Redesigning a nanobody against a hemerythrin-like protein

The target is a hemerythrin-like domain-containing protein from Candidatus Moranbacteria, possibly a single domain of it: MIIPWKDEYSLGIASIDTQHKKLIGTINTLGDTLLTGSKKSDIDTAIAQMETYMKEHFFFEEEYFKTLQYDGTAEHITEHQVFLDKTKDFRTRALDEEDAMLSIEILGYLEEWFLHHVLVVDRQYVSDFQAHGIN

The starting nanobody, numbered sequentially rather than by an antibody scheme, is: QVQLVESGGGLVQAGGSLRLSCAASGFTVSLSSFYWYRQAPGKEREWVAAILLLGGRTEYADSVKGRFTISRDNAKNTVYLQMNSLKPEDTAVYYCYVMRRGDYWGQGTQVTVSA

Here is the predicted structure of the unmutated complex.
């Protein structure tokens, strides 16, 4: 297990907290895959599954940003795009059987990204969401 | 302004030890994964060690396993690489690296291991 859920990660918005728990789940599944010496195809599949949940989470947030005209929208969407570009790079490199250190890069990136995303980036919109009745 | 400053390199005889330091500023080391890389003359930069964010999990290149230890000291905002049983093949410039929404490298510190 790479990232245990902690109550401190809760934003107090049930739909977002549920999605963040799912994202933690996909990161932990990928971490277990990497730590057990799994095949490159298993690593690629785990990255793809994580990407799917991330895109769903990003779409959910971005639809609310549009509805609320959230001031931080542009910066937040940029954070989402940078992440998706990075995971696309990881997937391309995961198909190269000679990149033995890629797994460690992926884990370090995902841990740091998730904690920064939850503790800093997503927290910035919480008061705006709650003011509009999004719980 | 993320900054990484390595120190502790030098000349050492084979079988000896060195401890490298990577002092960080502009962020808290307890919230980042850190990596040591090295580059020997005429070679590509290669990964050496990592200390991951959660649980203090450490990973090493096969060439240094059992000889090198990465650690972090949150109070000093510093990451270390303890290098034991050094070999001439460990001669390189050593860089610390962090991947915080960008690639941040230190300036490097030279390690030279004489036969």
């Amino acid at each position: 297990m790479i990232i245990p859920w902690k109550d401190e990660y809760s934003l107090g918005i049930a739909s977002i907290d549920t999605q963040h728990k799912k994202l933690i789940g996909t990161i932990n599944t990928l971490g277990d895959t990497l730590l057990t010496g799994s095949k490159k195809s298993d690593i690629d599949t785990a990255i793809a599954q994580m990407e799917t949940y991330m895109k769903e989470h990003f779409f959910f947030e971005e639809e609310y940003f549009k509805t609320l005209q959230y001031d931080g929208t542009a910066e937040h969407i940029t954070e989402h795009q940078v992440f998706l570009d990075k995971t696309k790079d990881f997937r391309t490199r995961a198909l190269d059987e000679e990149d033995a250190m890629l797994s460690i890069e992926i884990l370090g990136y995902l841990e740091e990204w998730f904690l920064h995303h939850v503790l800093v980036v997503d927290r910035q919109y919480v008061s705006d969401f709650q003011a509009h009745g999004i719980n | 302004q993320v900054q990484l400053v390595e120190s502790g390199g030098g000349l050492v005889q084979a079988g000896g030890s060195l401890r490298l330091s990577c002092a960080a500023s502009g962020f808290t080391v307890s919230l980042s994964s850190f990596y040591w890389y090295r580059q020997a003359p005429g070679k590509e930069r290669e990964w050496v060690a990592a200390i991951l964010l959660l649980g203090g999990r450490t990973e090493y290149a096969d060439s240094v396993k059992g000889r090198f230890t990465i650690s972090r000291d949150n109070a000093k905002n510093t990451v270390y690489l303890q290098m034991n049983s050094l070999k001439p093949e460990d001669t390189a410039v050593y860089y610390c690296y962090v991947m915080r929404r960008g690639d941040y490298w230190g300036q490097g510190t030279q390690v030279t291991v004489s036969a």

All structures and changes in binding described here are computed predictions, with no measurement to confirm them.

Round one puts L53R into CDR2 of the starting nanobody, our first template, and the modelled interface deteriorates. The leucine lies against target E111, E112 and L115, with a backbone hydrogen bond to E111. Arginine might seem a natural partner for two glutamates, but the variant cannot be placed reliably, which suggests that the site prefers a compact nonpolar group.

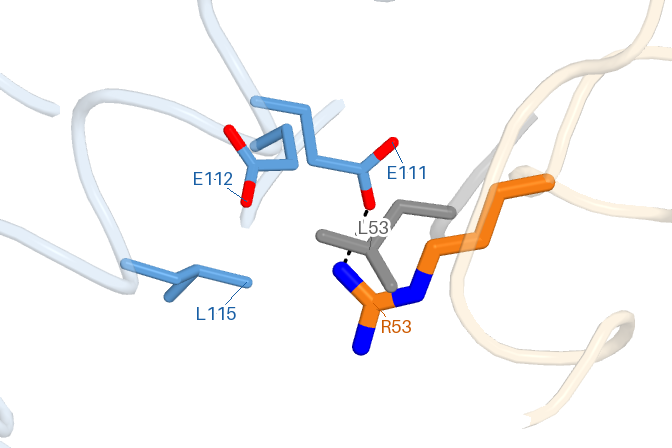
L53R is shown beside target E111, E112 and L115, with the old side chain gray, the new one orange and target residues blue. Here and below, any dashes link polar atoms that lie close in one sampled model; the description keeps to bonds found in a majority of the models.

In round two, L52Y in CDR2 also makes the modelled interface deteriorate. L52 rests on target L107, a simple aliphatic pairing. The tyrosine variant has no dependable docking, perhaps because the ring is too bulky for the space against the helix.

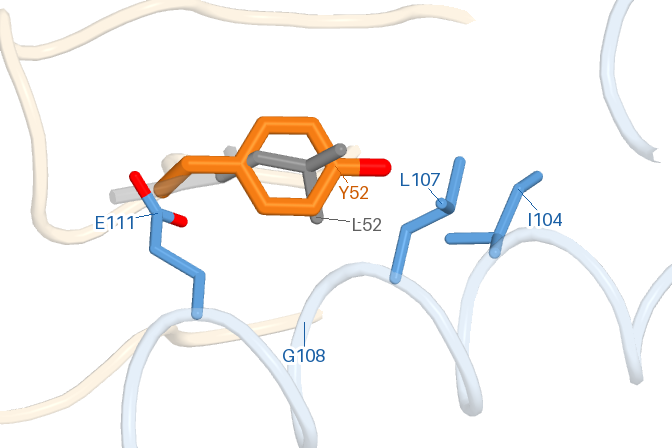
L52Y is shown with target I104, L107, G108 and E111.

Round three combines A50I and L53W in CDR2 with M99F in CDR3, and the modelled interface gets worse. In the template, A50 grazes target I104, L53 covers the patch around E111, and M99 leans on Y109. All three side chains grow, so crowding is plausible, but the pose is too uncertain to single one out.

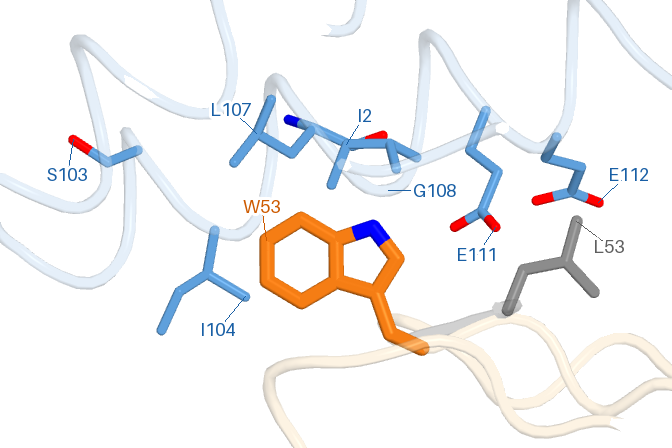
L53W is shown with target I2, I104, L107, G108, E111 and E112.

With R100L in CDR3, round four improves the modelled interface. The arginine hardly reaches target E112, whereas leucine settles against it, and binder L54 gains a backbone hydrogen bond to target E111. A glutamate has methylene groups as well as a charge, and covering them may be what counts here. This variant becomes the template.

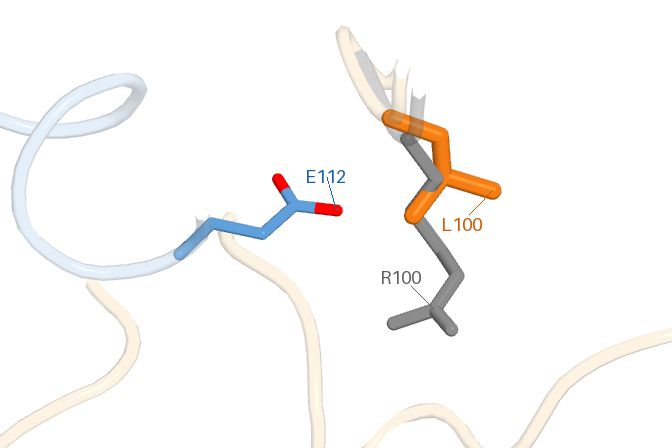
R100L is shown next to target E112.

Round five brings L31G and Y35P in CDR1 together with L53V, and the modelled interface deteriorates sharply. L31 only brushes target E112, and Y35 skims the helix around I104, but L53 is well engaged. No trustworthy complex emerges. Valine shortens that contact, and proline could distort the strand carrying position 35, though their effects cannot be separated.

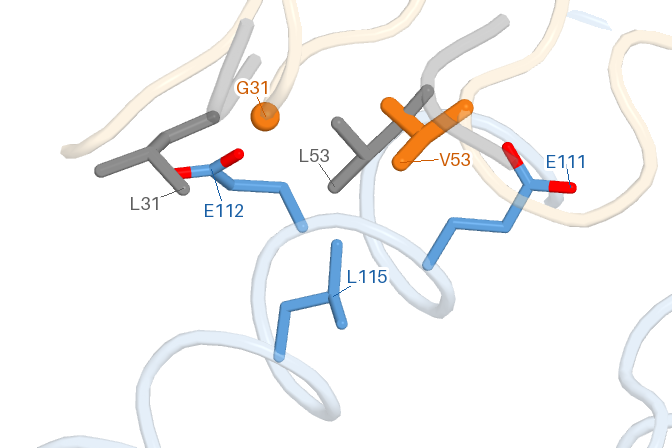
L53V and L31G are shown with target E111, E112 and L115.

The modelled interface also deteriorates badly in round six, with L52V, L53A and L100M. These three leucines meet target L107, the E111 to L115 patch and E112, respectively. The variant's placement is unresolved; trimming two adjacent CDR2 side chains probably removes useful nonpolar surface, but the methionine may contribute too.

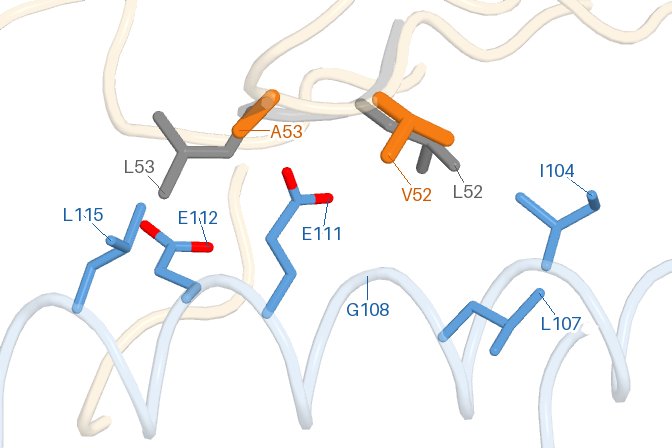
L53A and L52V are shown with target I104, L107, G108, E111, E112 and L115.

Round seven tries L31R alone, and the modelled interface is essentially unchanged. Leucine makes only a glancing contact with target E112, and arginine does the same with E112 and L119. The position seems peripheral in this template, which keeps its leucine.

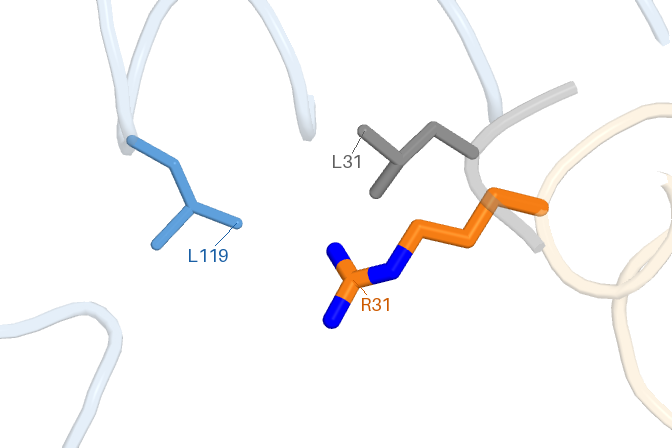
L31R is shown near target L119.

L52Y returns in round eight, now alongside L100, and the modelled interface deteriorates severely. Again a leucine seated on target L107 gives way to a variant with no convincing binding mode. The same direction in two backgrounds strengthens the inference that tyrosine does not fit here.

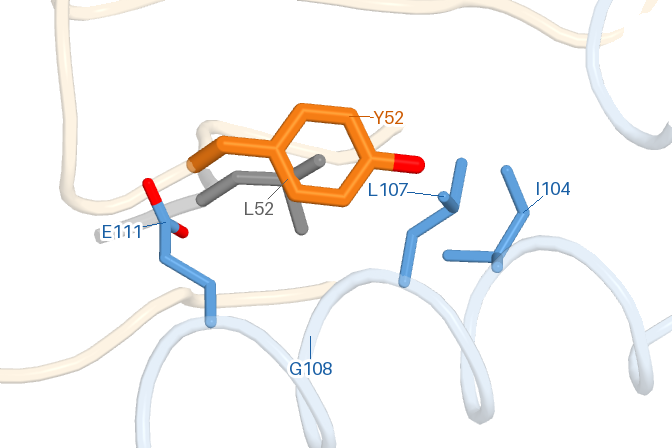
L52Y is shown among target I104, L107, G108 and E111.

In round nine, E59F in CDR2 improves the modelled interface. The glutamate lies on target I104, while phenylalanine spans both I104 and L35. Binder R57 leaves target L35 and forms a salt bridge with E111. Replacing a carboxylate with a ring likely suits these hydrophobic neighbours, and F59 joins the template.

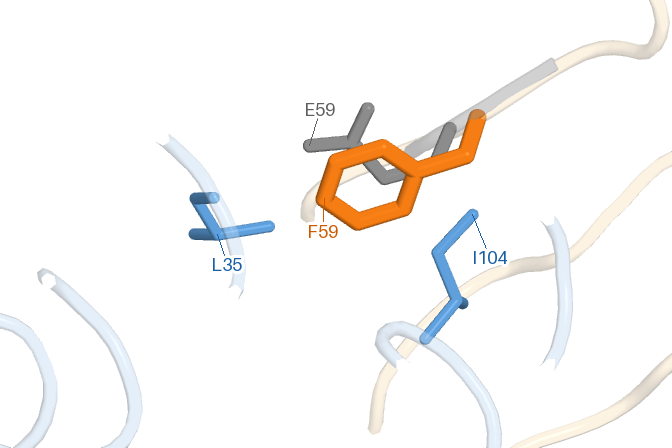
E59F is shown with target L35 and I104.

Round ten pairs S33P in CDR1 with A50R, and the modelled interface deteriorates markedly. S33 has a backbone hydrogen bond to target E112, which proline, lacking an amide hydrogen, could not donate. Arginine puts a long, charged chain where A50 just reaches target I104. Either could be responsible, and the model offers no reliable geometry to decide.

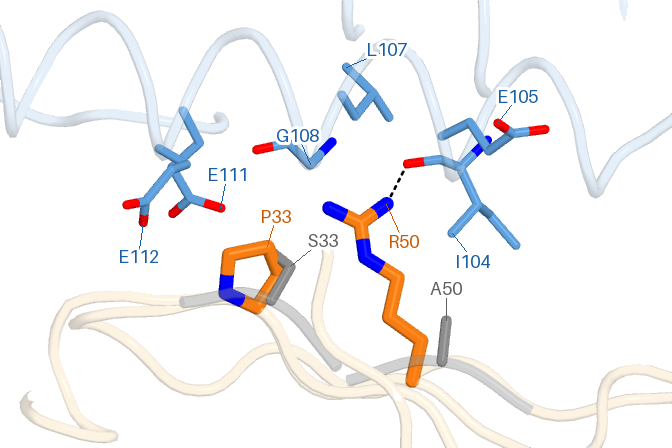
A50R and S33P are shown with target I104, E105, L107, G108, E111 and E112.

Y35H and the reversion L100R make up round eleven, where the modelled interface is much worse. Y35 sits against target M101 in this template, but histidine only skims I104 and E105. R100 trades the leucine's backbone hydrogen bond to target E112 for side-chain contact and a salt bridge. Meanwhile binder S33 loses its bond to E112, and R57 its bridge to E111. The new charge pair apparently cannot offset these losses, whichever substitution causes them.

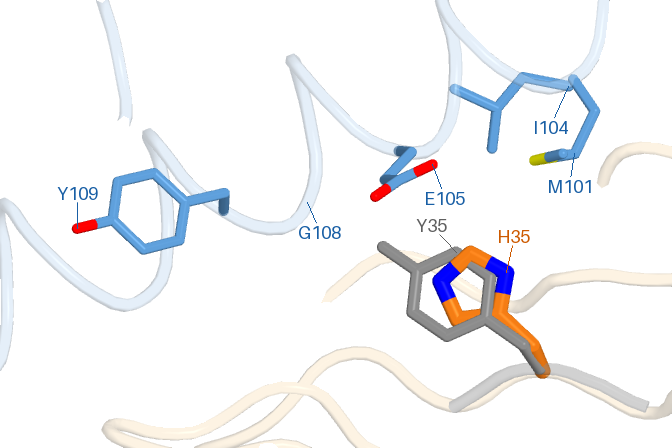
Y35H is shown with target M101, I104, E105, G108 and Y109.

Round twelve introduces L54F and G55K in CDR2, and the modelled interface improves. L54 touches target I3, E111 and L115; phenylalanine reaches I2, I3, E111 and F114 and keeps the backbone bond to E111. K55 lies along target I2, where glycine had no lasting contact. Elsewhere, binder Y37 gains a hydrogen bond to target E105, L31 meets L115, and F59 shifts from L35 to L34. The pair seems to draw the target's hydrophobic N-terminus further into the interface, and both enter the template.

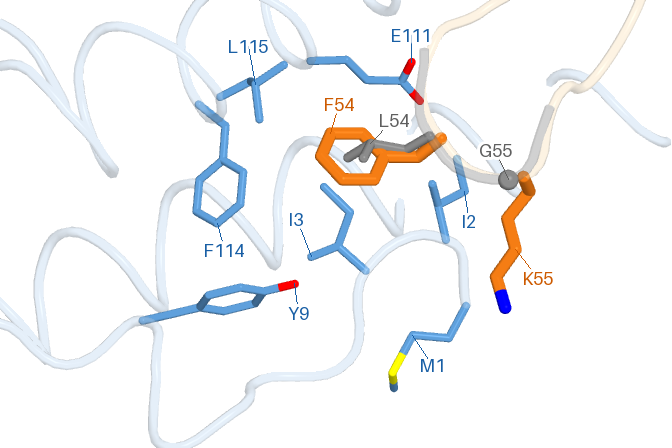
L54F and G55K are shown with target M1, I2, I3, Y9, E111, F114 and L115.

L31H, K55V and M99W follow in round thirteen, and the modelled interface deteriorates. Histidine loosens the contact with target L115. Valine keeps I2 and adds L107 and a backbone bond to E111, while tryptophan keeps K86 and Y109 and exchanges E105 for V82 and E112. Binder S33 gains a hydrogen bond to target E111, and R101 a salt bridge to E112. However, S32 and S33 both lose their bonds to E112, and L53 no longer lies against E111. That disruption may outweigh the gains.

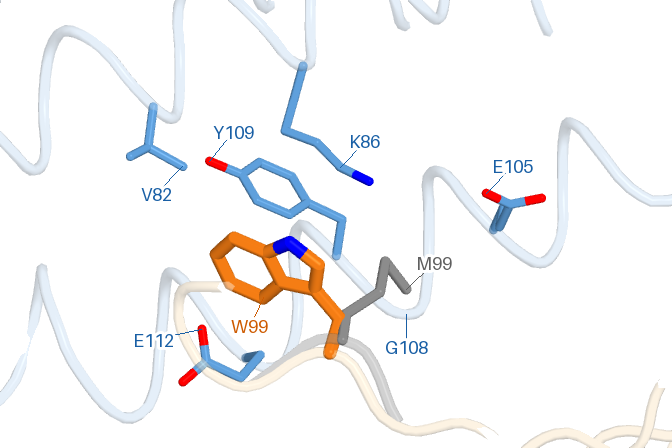
M99W is shown with target V82, K86, E105, G108, Y109 and E112.

Round fourteen combines L31R, L53I and L100Y, and the modelled interface improves. R31 retains contact with target L115 and adds a hydrogen bond to its backbone. I53 preserves the leucine's contacts, and binder L52 now also meets target G108. Where L100 offered a backbone bond to target E112, tyrosine spreads across Y109, E112, W113 and H116. That aromatic surface is an appealing explanation, especially as L31R alone was neutral earlier, but it is not isolated. All three pass into the template.

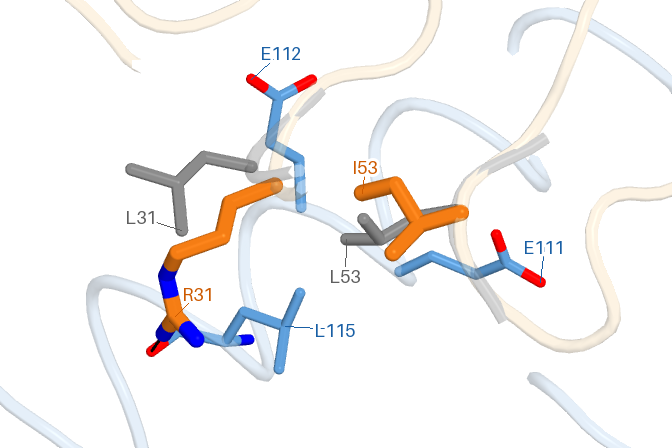
L53I and L31R are shown with target E111, E112 and L115.

In round fifteen, R101F in CDR3 leaves the modelled interface about level. Phenylalanine stays against target H116 but gives up the arginine's hydrogen bond to it and its salt bridge to E79. Binder R31 picks up contact and a backbone hydrogen bond with H116, possibly compensating. The template retains R101.

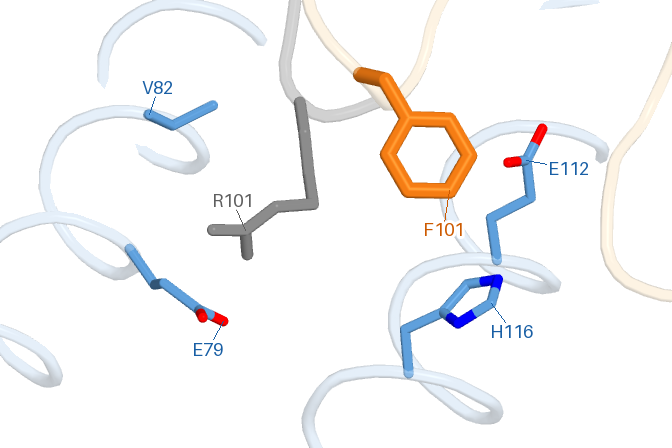
R101F is shown with target E79, V82, E112 and H116.

Reverting with F59E in round sixteen makes the modelled interface deteriorate. Glutamate still touches target I104 but loses L34. The hydrogen bonds from binder R31 to target L115 and from Y37 to E105 disappear, as does the contact of L52 with G108. Binder S33 gains a hold on target G108, and F54 on P4, evidently without making up the difference. This mirrors round nine and supports a hydrophobic ring at 59.

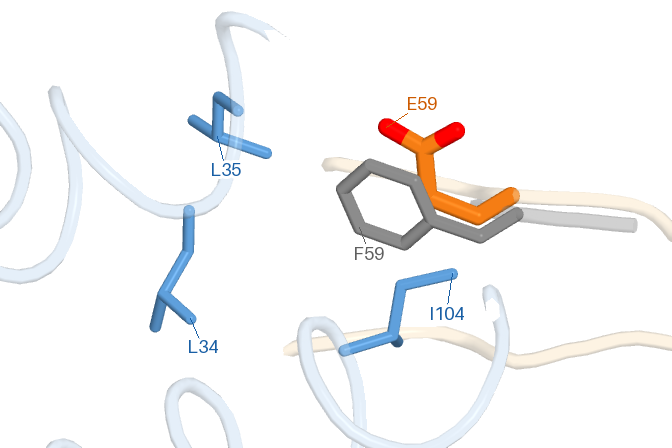
F59E is shown with target L34, L35 and I104.

Round seventeen tests S32P in CDR1 with A50Y and F54Y, and the modelled interface deteriorates steeply. Proline removes the serine that hydrogen bonds to target E112, Y50 adds bulk near I104, and Y54 brings a hydroxyl to the largely nonpolar site formed by I2, I3, F114 and L115. The variant does not dock credibly, so each explanation remains conjecture.

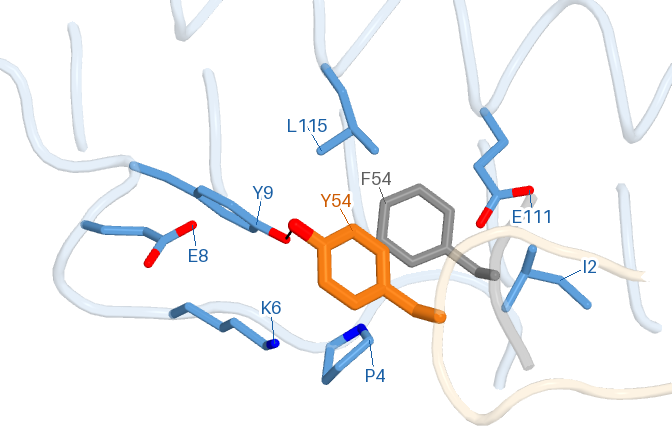
F54Y is shown with target I2, P4, K6, E8, Y9, E111 and L115.

The best design is therefore the template from round fourteen, carrying L31R, L53I, L54F, G55K, E59F and R100Y. Its interface is confidently modelled and predicted to be far better than the starting one: QVQLVESGGGLVQAGGSLRLSCAASGFTVSRSSFYWYRQAPGKEREWVAAILIFKGRTFYADSVKGRFTISRDNAKNTVYLQMNSLKPEDTAVYYCYVMYRGDYWGQGTQVTVSA

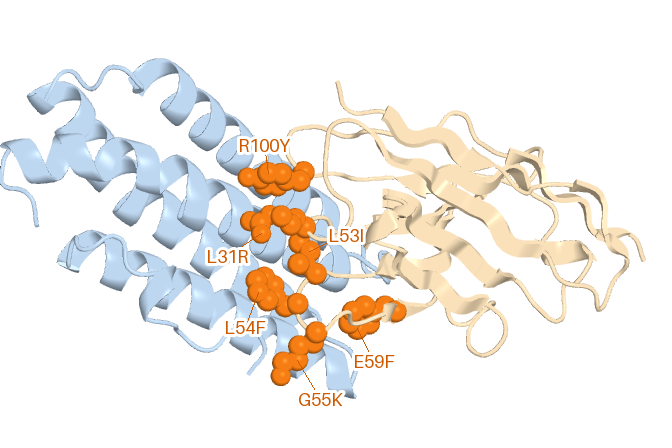
The final complex is shown with the target pale blue, the binder pale orange and side chains that differ from the start as orange spheres.

The predictions favor a binder that covers the target helix from I104 to H116 with nonpolar side chains, even around its glutamates. That means leucine at binder position 52 against target L107, and leucine or isoleucine at 53 against E111, E112 and L115. Aromatic rings extend the footprint: F54 towards target I2, I3 and F114, F59 over L34 and I104, and Y100 across Y109, W113 and H116. Of these, only F59 is supported by substitutions made alone. Binder Y35 and W47 cover target M101, and M99 lies by F90 and Y109.

The favored models also keep hydrogen bonds from binder S32 and S33 to target E112, from the backbone at 53 and 54 to E111, and from Y37 to E105. Positions 31 and 101 look more forgiving. The predictions argue against tyrosine at 52, glutamate at 59, and arginine at 53 or 100, however inviting the nearby acids appear. More tentatively, since these came only in combinations, they disfavor prolines at 32, 33 and 35, bulk at 50, and smaller side chains at 52 and 53.